Mutating a nanobody against a bacterial copper chaperone

The target was a copper chaperone from an Erysipelotrichia bacterium, possibly one domain of it: MYTYKVNVEDMKSKHDAEIIREAFEAESETAVVTYKLAKKEVLIDSDFSVEEIYQIIEDAGYTPGDLELV

The starting nanobody, numbered sequentially like the target, was: QVQLVESGGGSVQAGGSLRLSCAASGQISYILAMGWFRQAPGKEREGVAALNNLDGTTYYADSVKGRFTVSLDNAKNTVYLQMNSLKPEDTALYYCAAEALIRDSSGRYKRGDYWGQGTQVTVSA

Backbone model:
């Protein structure tokens, strides 16, 4: 498992962040997702690939940005 | 659909400097890594310098450490190679390479590996 930090500039509210977190949780029972709304950051600790992370965020209606392996 | 275009090659005297650029174009969602390889006549292609965009780590061949610097401009999808203190043994065709996240025809994200056509660097004594 790896932790990725992903910038999501259009995550502007707690509601947006919860939609994104729920989208990851729908795809995995073991993923741990946290966020920092002020920084527009989502942290995903999971077995997801970078490709899957991008797809899940985009399918939830948000634009994934820069990635960092933490 | 992804193309890598190198520029900045040329001829220079030993001790001189060159800066290579490589711009990645096409439908790229994110650059995962970019770097430089080189091949001199009659030799195998060797890795020169690379940058892993996920963790920020860099690689340099021992023969170029302290002389070459790799950097990446994510906004332009462009990697650079600053080459200082050039030696005749640096003479080679320099290739840009990238690993990138792209979308396939079904709209799914995939990794792809891409190469440029190369730019010649010639260092005269």
């Amino acid at each position: 498992m790896y932790t990725y930090k992903v910038n999501v500039e259009d995550m502007k509210s707690k509601h947006d962040a919860e939609i994104i977190r729920e989208a990851f949780e729908a795809e995995s029972e073991t993923a741990v997702v946290t966020y920092k709304l002020a920084k527009k950051e989502v942290l995903i600790d999971s077995d997801f690939s970078v490709e899957e992370i991008y797809q899940i965020i985009e399918d939830a209606g948000y634009t994934p940005g820069d990635l960092e392996l933490v | 659909q992804v193309q890598l275009v190198e520029s900045g090659g040329g001829s220079v005297q030993a001790g001189g400097s060159l800066r290579l650029s490589c711009a990645a174009s096409g439908q790229i969602s994110y650059i995962l890594a970019m770097g430089w390889f080189r091949q001199a006549p009659g030799k195998e292609r060797e890795g020169v310098a690379a940058l892993n965009n996920l963790d920020g780590t860099t690689y340099y061949a021992d023969s170029v450490k302290g002389r070459f610097t790799v950097s990446l401009d994510n906004a332009k999808n462009t990697v650079y190679l600053q080459m200082n203190s050039l030696k005749p043994e640096d003479t080679a065709l320099y290739y840009c390479a990238a690993e990138a996240l792209i979308r396939d025809s079904s709209g799914r994200y995939k990794r792809g590996d891409y190469w440029g056509q190369g730019t010649q660097v010639t260092v005269s004594a």

All structures and effects here came from computer prediction, and none was checked by experiment.

The first step combined Tyr30Trp in the binder's CDR1 loop with Arg103His in CDR3, and predicted affinity held steady. Tyr30 had rested against the target's Asp66 and Leu67 and hydrogen bonded to the Leu67 backbone. The nanobody now sat differently, with Trp30 against the target's helical Glu51 and Tyr54. His103 gave up arginine's salt bridge to target Glu58 and found no lasting partner. The starting design remained the baseline, the best so far.

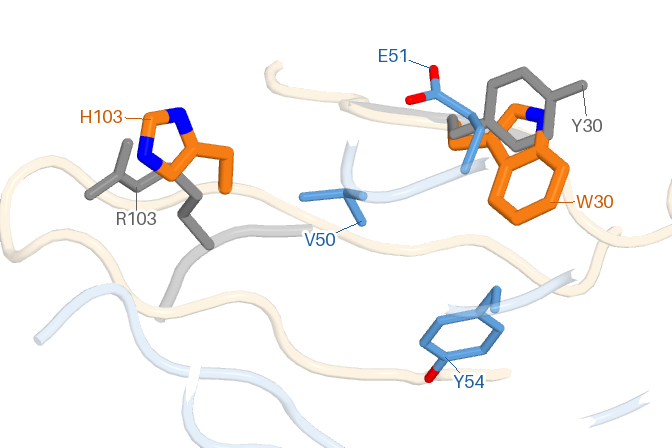
Tyr30Trp and Arg103His with target Val50, Glu51 and Tyr54, the old binder laid onto the new pose (old side chains gray, new orange, target residues blue). Each close-up shows one of several predicted models, with close polar atoms joined by dashes; a bond that most other predictions lack is treated as absent in the text.

Leu101Met, in CDR3, made no real difference to the prediction and was not kept. Methionine preserved leucine's contacts with target Glu51 and Tyr54 and also reached Val50. One greasy side chain apparently served about as well as the other.

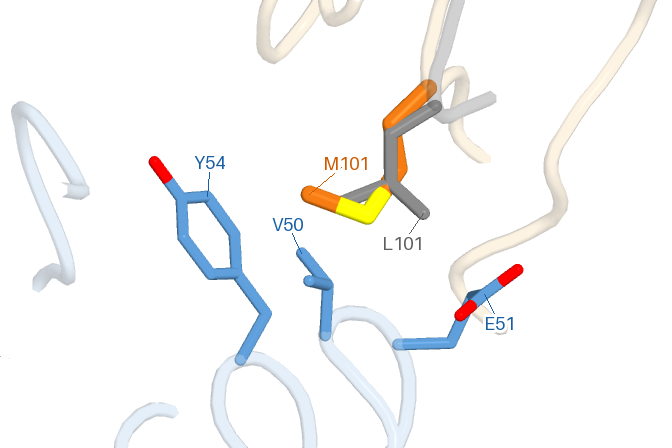
Leu101Met beside target Val50, Glu51 and Tyr54.

With Ser29His in CDR1 and Leu101Thr, predicted affinity fell. Ser29 had only grazed target Tyr54, while Leu101 had lain against it and Glu51. The variant could not be placed reliably on the target, so neither added bulk at 29 nor a smaller, more polar residue at 101 could be singled out.

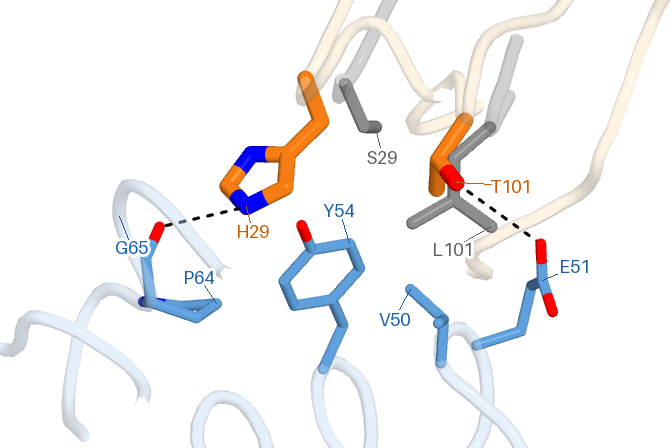
Ser29His and Leu101Thr with target Val50, Glu51, Tyr54, Pro64 and Gly65.

Arg103Lys came out ahead in the prediction and became the baseline. Both residues are positively charged, and both formed a salt bridge with target Glu58. Lysine's compact tip may have suited the space better, but the contacts did not explain the gain.

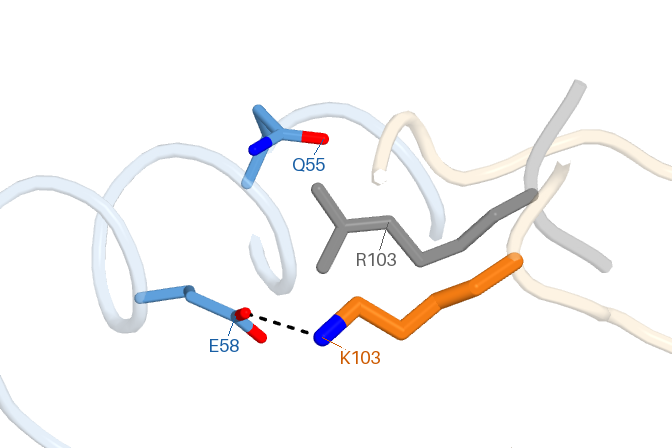
Arg103Lys near target Gln55 and Glu58.

Next came Arg111Pro in CDR3, which was expected to reduce affinity. Arginine had both leaned on target Glu51 and formed a salt bridge with it, whereas proline merely touched it. The binder's Tyr109 lost Glu51, although Tyr30 and Leu101 picked up target Val50. Proline restricts the backbone and has no amide hydrogen to donate, either of which may have been costly.

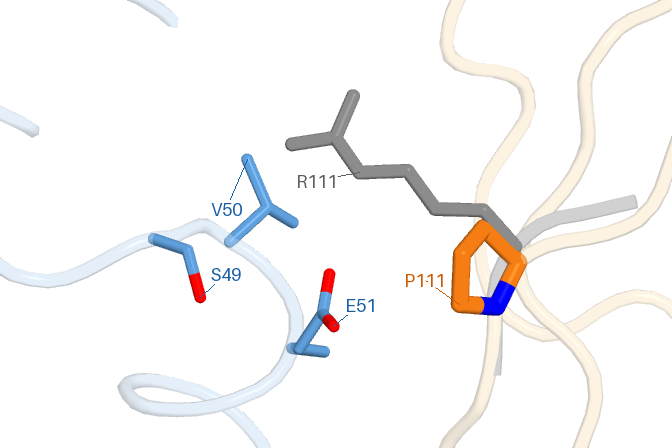
Arg111Pro beside target Ser49, Val50 and Glu51.

Leu54Lys, in CDR2, sent predicted affinity sharply down. The backbone of Leu54 had hydrogen bonded to that of Leu69, in a target strand, but with lysine no convincing binding arrangement emerged. A charge was probably unwelcome among the nonpolar target side chains nearby.

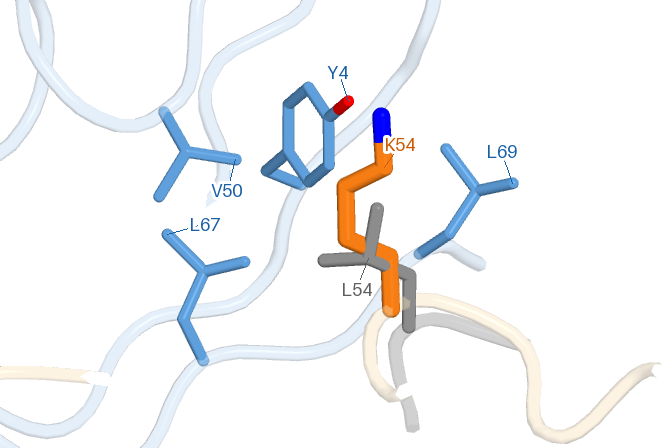
Leu54Lys with target Tyr4, Val50, Leu67 and Leu69.

Predicted affinity rose greatly with Arg111Val, which became the new baseline. Valine gave up the salt bridge to target Glu51 but stayed against that residue and hydrogen bonded to it through its backbone. Elsewhere, binder Tyr30 gained contact with target Asp66 and binder Leu54 with Leu67, while binder Leu32 drew away from Val50. The salt bridge was evidently dispensable, and a compact residue with an ordinary backbone may have let the loops settle better.

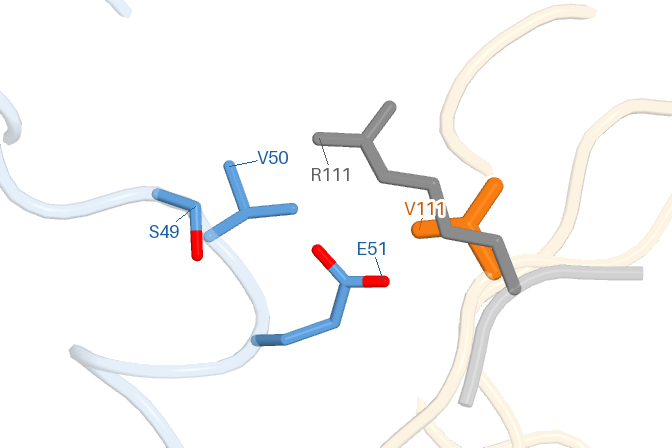
Arg111Val beside target Ser49, Val50 and Glu51.

Tyr30Ile together with Asp55Tyr in CDR2 came out far behind in the prediction. Ile30 touched target Tyr54 instead of Asp66 and Leu67, the hydrogen bond to Leu67 disappeared, and binder Ser29 lost its contact with Tyr54. Tyr55 met target Leu69 just as aspartate had. Leaving the strand at position 30 was a plausible cause, though the two mutations were not separated.

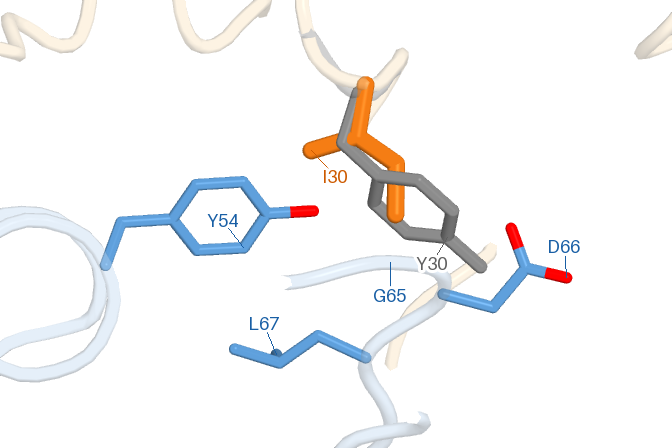
Tyr30Ile with target Tyr54, Gly65, Asp66 and Leu67.

The following step paired Leu32Glu in CDR1 with Leu101Ile, and predicted affinity dropped steeply. Leu32 had brushed target Val50 and Leu67, while glutamate brushed only Val50. Ile101 traded target Tyr54 for Val50 and kept Glu51. Binder Tyr30 shifted toward Val50, losing Asp66 and its hydrogen bond, and binder Leu54 let go of Leu67. A negative charge beside a greasy patch on an acidic target was a likely problem, but the pairing left that unproven.

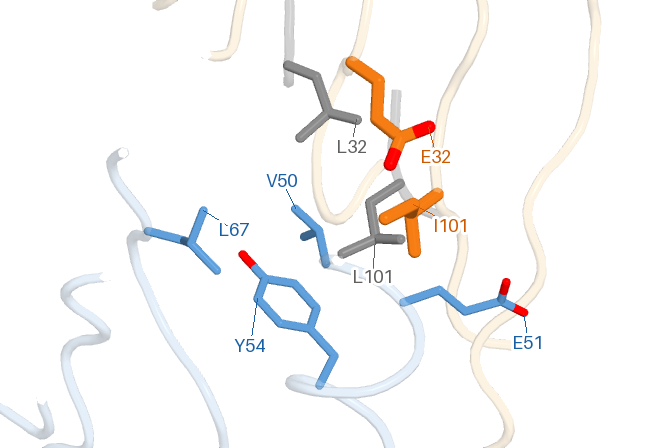
Leu32Glu and Leu101Ile with target Val50, Glu51, Tyr54 and Leu67.

Tyr30Arg lowered predicted affinity. Arginine still hydrogen bonded to the backbone of target Leu67, but it did not lie against Asp66 and Leu67 as the ring had, and binder Ser29 slipped off target Tyr54. This suggested that the hydrogen bond alone could not replace the ring's close fit.

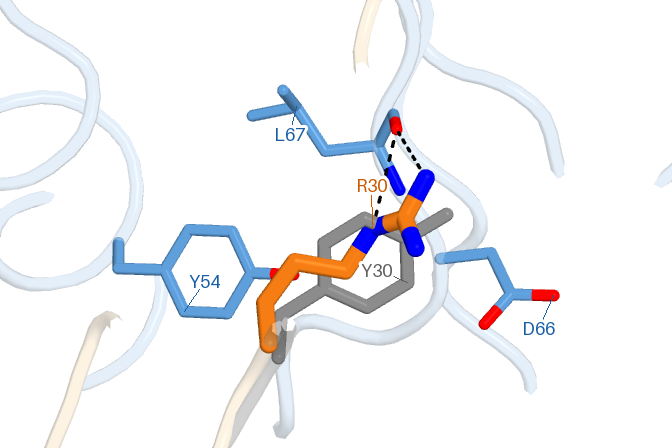
Tyr30Arg near target Tyr54, Asp66 and Leu67.

Leu32Ala was expected to reduce affinity severely. Leucine's touch on target Val50 and Leu67 had been light, yet alanine made no consistent contact, and binder Leu54 lost Leu67 too. Leu32 may have been filling space and supporting its neighbors, which would also fit the earlier glutamate result.

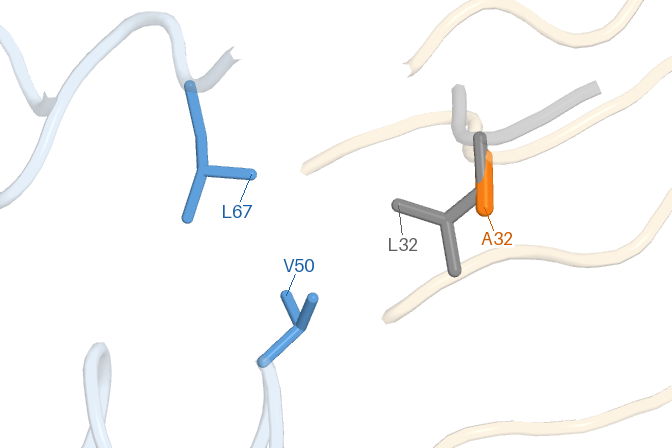
Leu32Ala near target Val50 and Leu67.

Lys103Tyr came out behind in the prediction. Tyrosine lay against target Glu58 and hydrogen bonded to it, and the backbone of binder Gly107 gained a hydrogen bond to target Gln55. These neutral interactions apparently did not make up for the lost salt bridge.

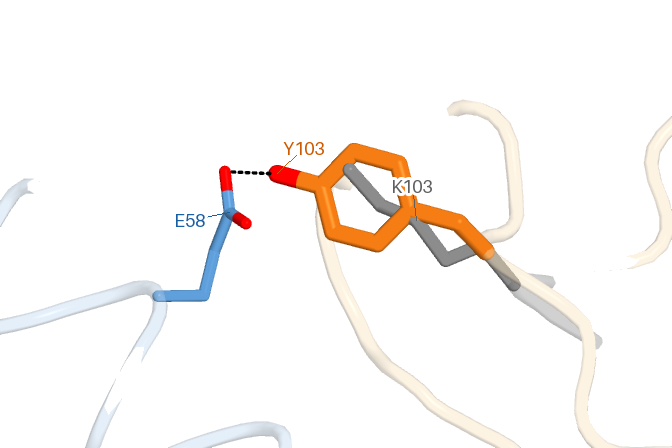
Lys103Tyr beside target Glu58.

When Ser29Leu was combined with Gly107Arg in CDR3, predicted affinity fell a long way. Serine had sat against target Tyr54, and glycine had skimmed Gln55 and Glu58. The variant had no dependable modelled position on the target. Either larger side chain might have crowded the helix or disturbed its own loop.

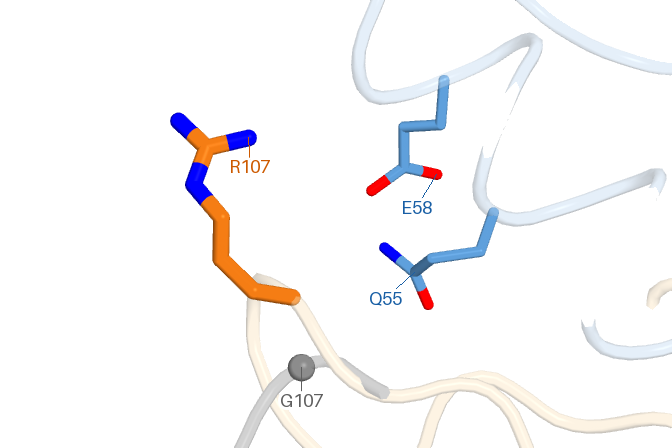
Gly107Arg with target Gln55 and Glu58, the variant laid onto the baseline's pose.

Ser29Tyr on its own also reduced predicted affinity. Despite its size, tyrosine only grazed target Tyr54, which serine had met closely. Along with the histidine and leucine variants, this pointed to a preference for a small residue here.

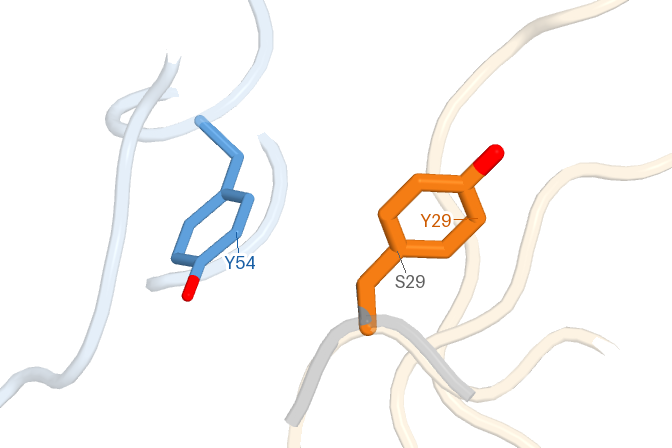
Ser29Tyr beside target Tyr54.

Leu101Asn brought a large fall in predicted affinity. Asparagine touched target Val50 but lost both Glu51 and Tyr54. A short polar amide was probably a poor substitute for a hydrocarbon against the tyrosine ring, consistent with methionine having been tolerated.

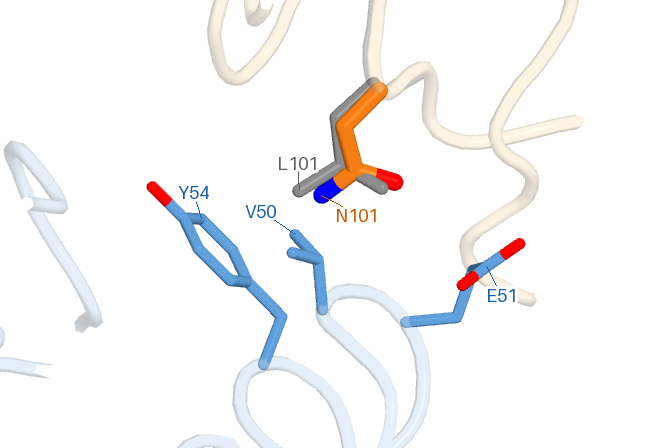
Leu101Asn with target Val50, Glu51 and Tyr54.

Tyr30Phe with Leu101Ile was expected to enhance affinity, and the pair entered the baseline. Without a hydroxyl, Phe30 lost the hydrogen bond to target Leu67 but kept its ring against Asp66 and Leu67. Ile101 exchanged target Glu51 for Val50 and retained Tyr54. The binder's Leu32, Leu54 and Tyr109 gained contacts with the target's Val50, Tyr4 and Pro64, respectively, while target Glu51 lost its contact with Tyr109 and its hydrogen bond with Val111. Better nonpolar packing seemed to outweigh two hydrogen bonds, though neither mutation could be credited alone.

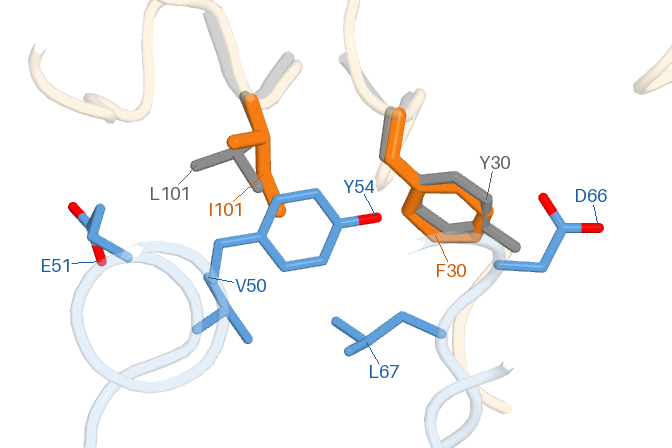
Tyr30Phe and Leu101Ile with target Val50, Glu51, Tyr54, Asp66 and Leu67.

Lys110Gln, in CDR3, left predicted affinity essentially unchanged and was not adopted. Both residues only skirted target Glu51, so the charge seemed to matter little. New contacts from binder Phe30 to target Tyr54 and from binder Tyr109 to Glu51 brought no clear benefit.

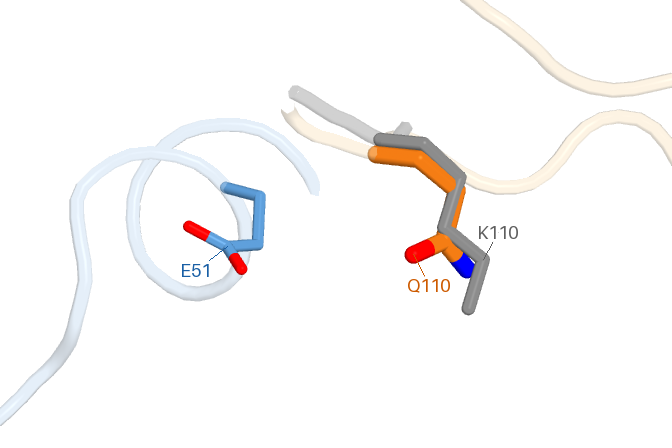
Lys110Gln near target Glu51.

Predicted affinity fell with Leu54Ile and Gly107Leu. Ile54 kept target Leu67 and the backbone bond to Leu69 but no longer reached Tyr4. Leu107 brushed target Gln55, where glycine had brushed Glu58 as well. Binder Asp55 gained target Leu69 and Val111 recovered its hydrogen bond to Glu51, without making up the difference. Either isoleucine's shape or the loss of a flexible glycine could have been responsible.

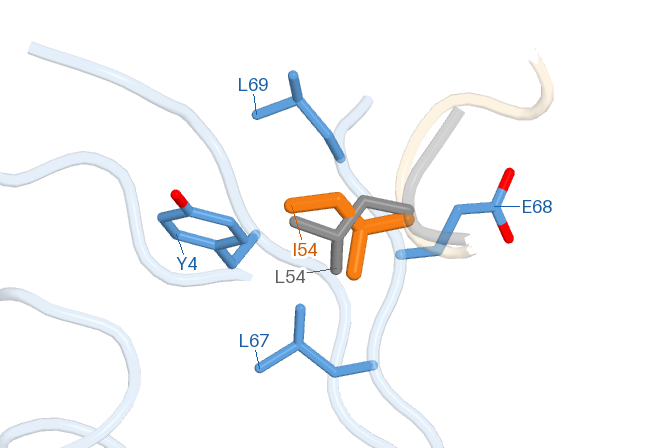
Leu54Ile with target Tyr4, Leu67, Glu68 and Leu69.

Leu54Asn came out well behind in the prediction. The backbone bond to target Leu69 survived, but the side chain lost both Tyr4 and Leu67. As with lysine, the likely lesson was that this patch needed a hydrophobic partner.

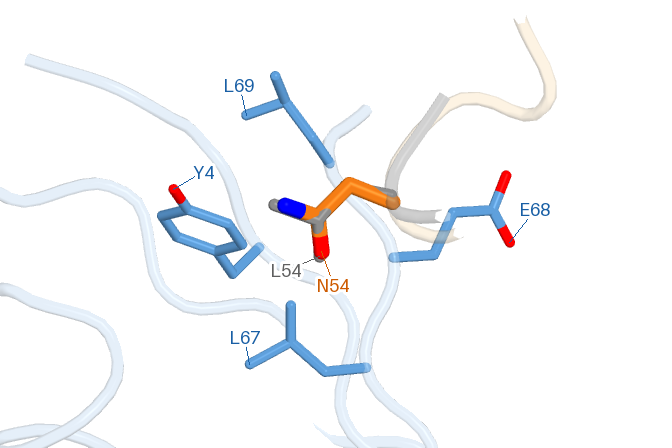
Leu54Asn with target Tyr4, Leu67, Glu68 and Leu69.

The best design overall carried Tyr30Phe, Leu101Ile, Arg103Lys and Arg111Val. It came out far ahead of the start in the prediction, with a confidently modelled interface.

Its sequence was: QVQLVESGGGSVQAGGSLRLSCAASGQISFILAMGWFRQAPGKEREGVAALNNLDGTTYYADSVKGRFTVSLDNAKNTVYLQMNSLKPEDTALYYCAAEAIIKDSSGRYKVGDYWGQGTQVTVSA

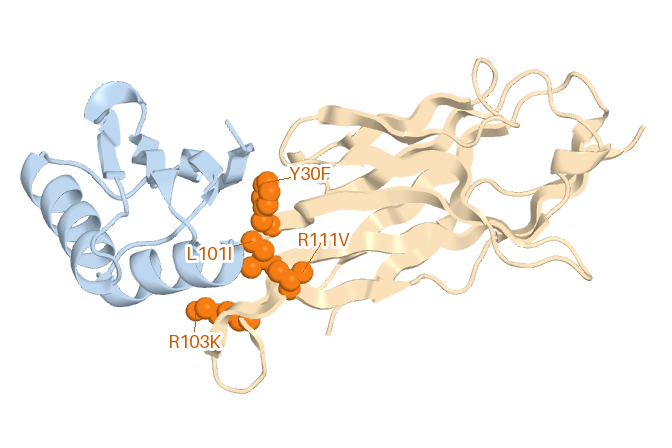
The whole final complex, with the target pale blue, the binder pale orange and the side chains that differ from the start as orange spheres.

Against the target's strands, the predictions favored an aromatic ring at binder position 30, covering Asp66 and Leu67, and leucine at 54, meeting Tyr4 and Leu67 while its backbone bonded to Leu69. Against the helix, they favored leucine at 32 beside Val50, a sizeable hydrophobic residue at 101 against Tyr54, a small serine at 29, valine at 111 against Glu51 and lysine at 103 paired with Glu58. Binder Tyr109, never mutated, spanned target Tyr54, Gln55, Glu58 and Pro64 and hydrogen bonded to Gln55 and Glu58.

The predictions disfavored polar or charged residues at 54 and 101, trimming Leu32, arginine at 30, bulk at 29, tyrosine at 103 and proline at 111. Charging position 32 and enlarging Gly107 also looked risky, though both were tried only alongside other mutations. Overall, this acidic target appeared to want snug nonpolar packing, with one well-placed positive charge at Glu58.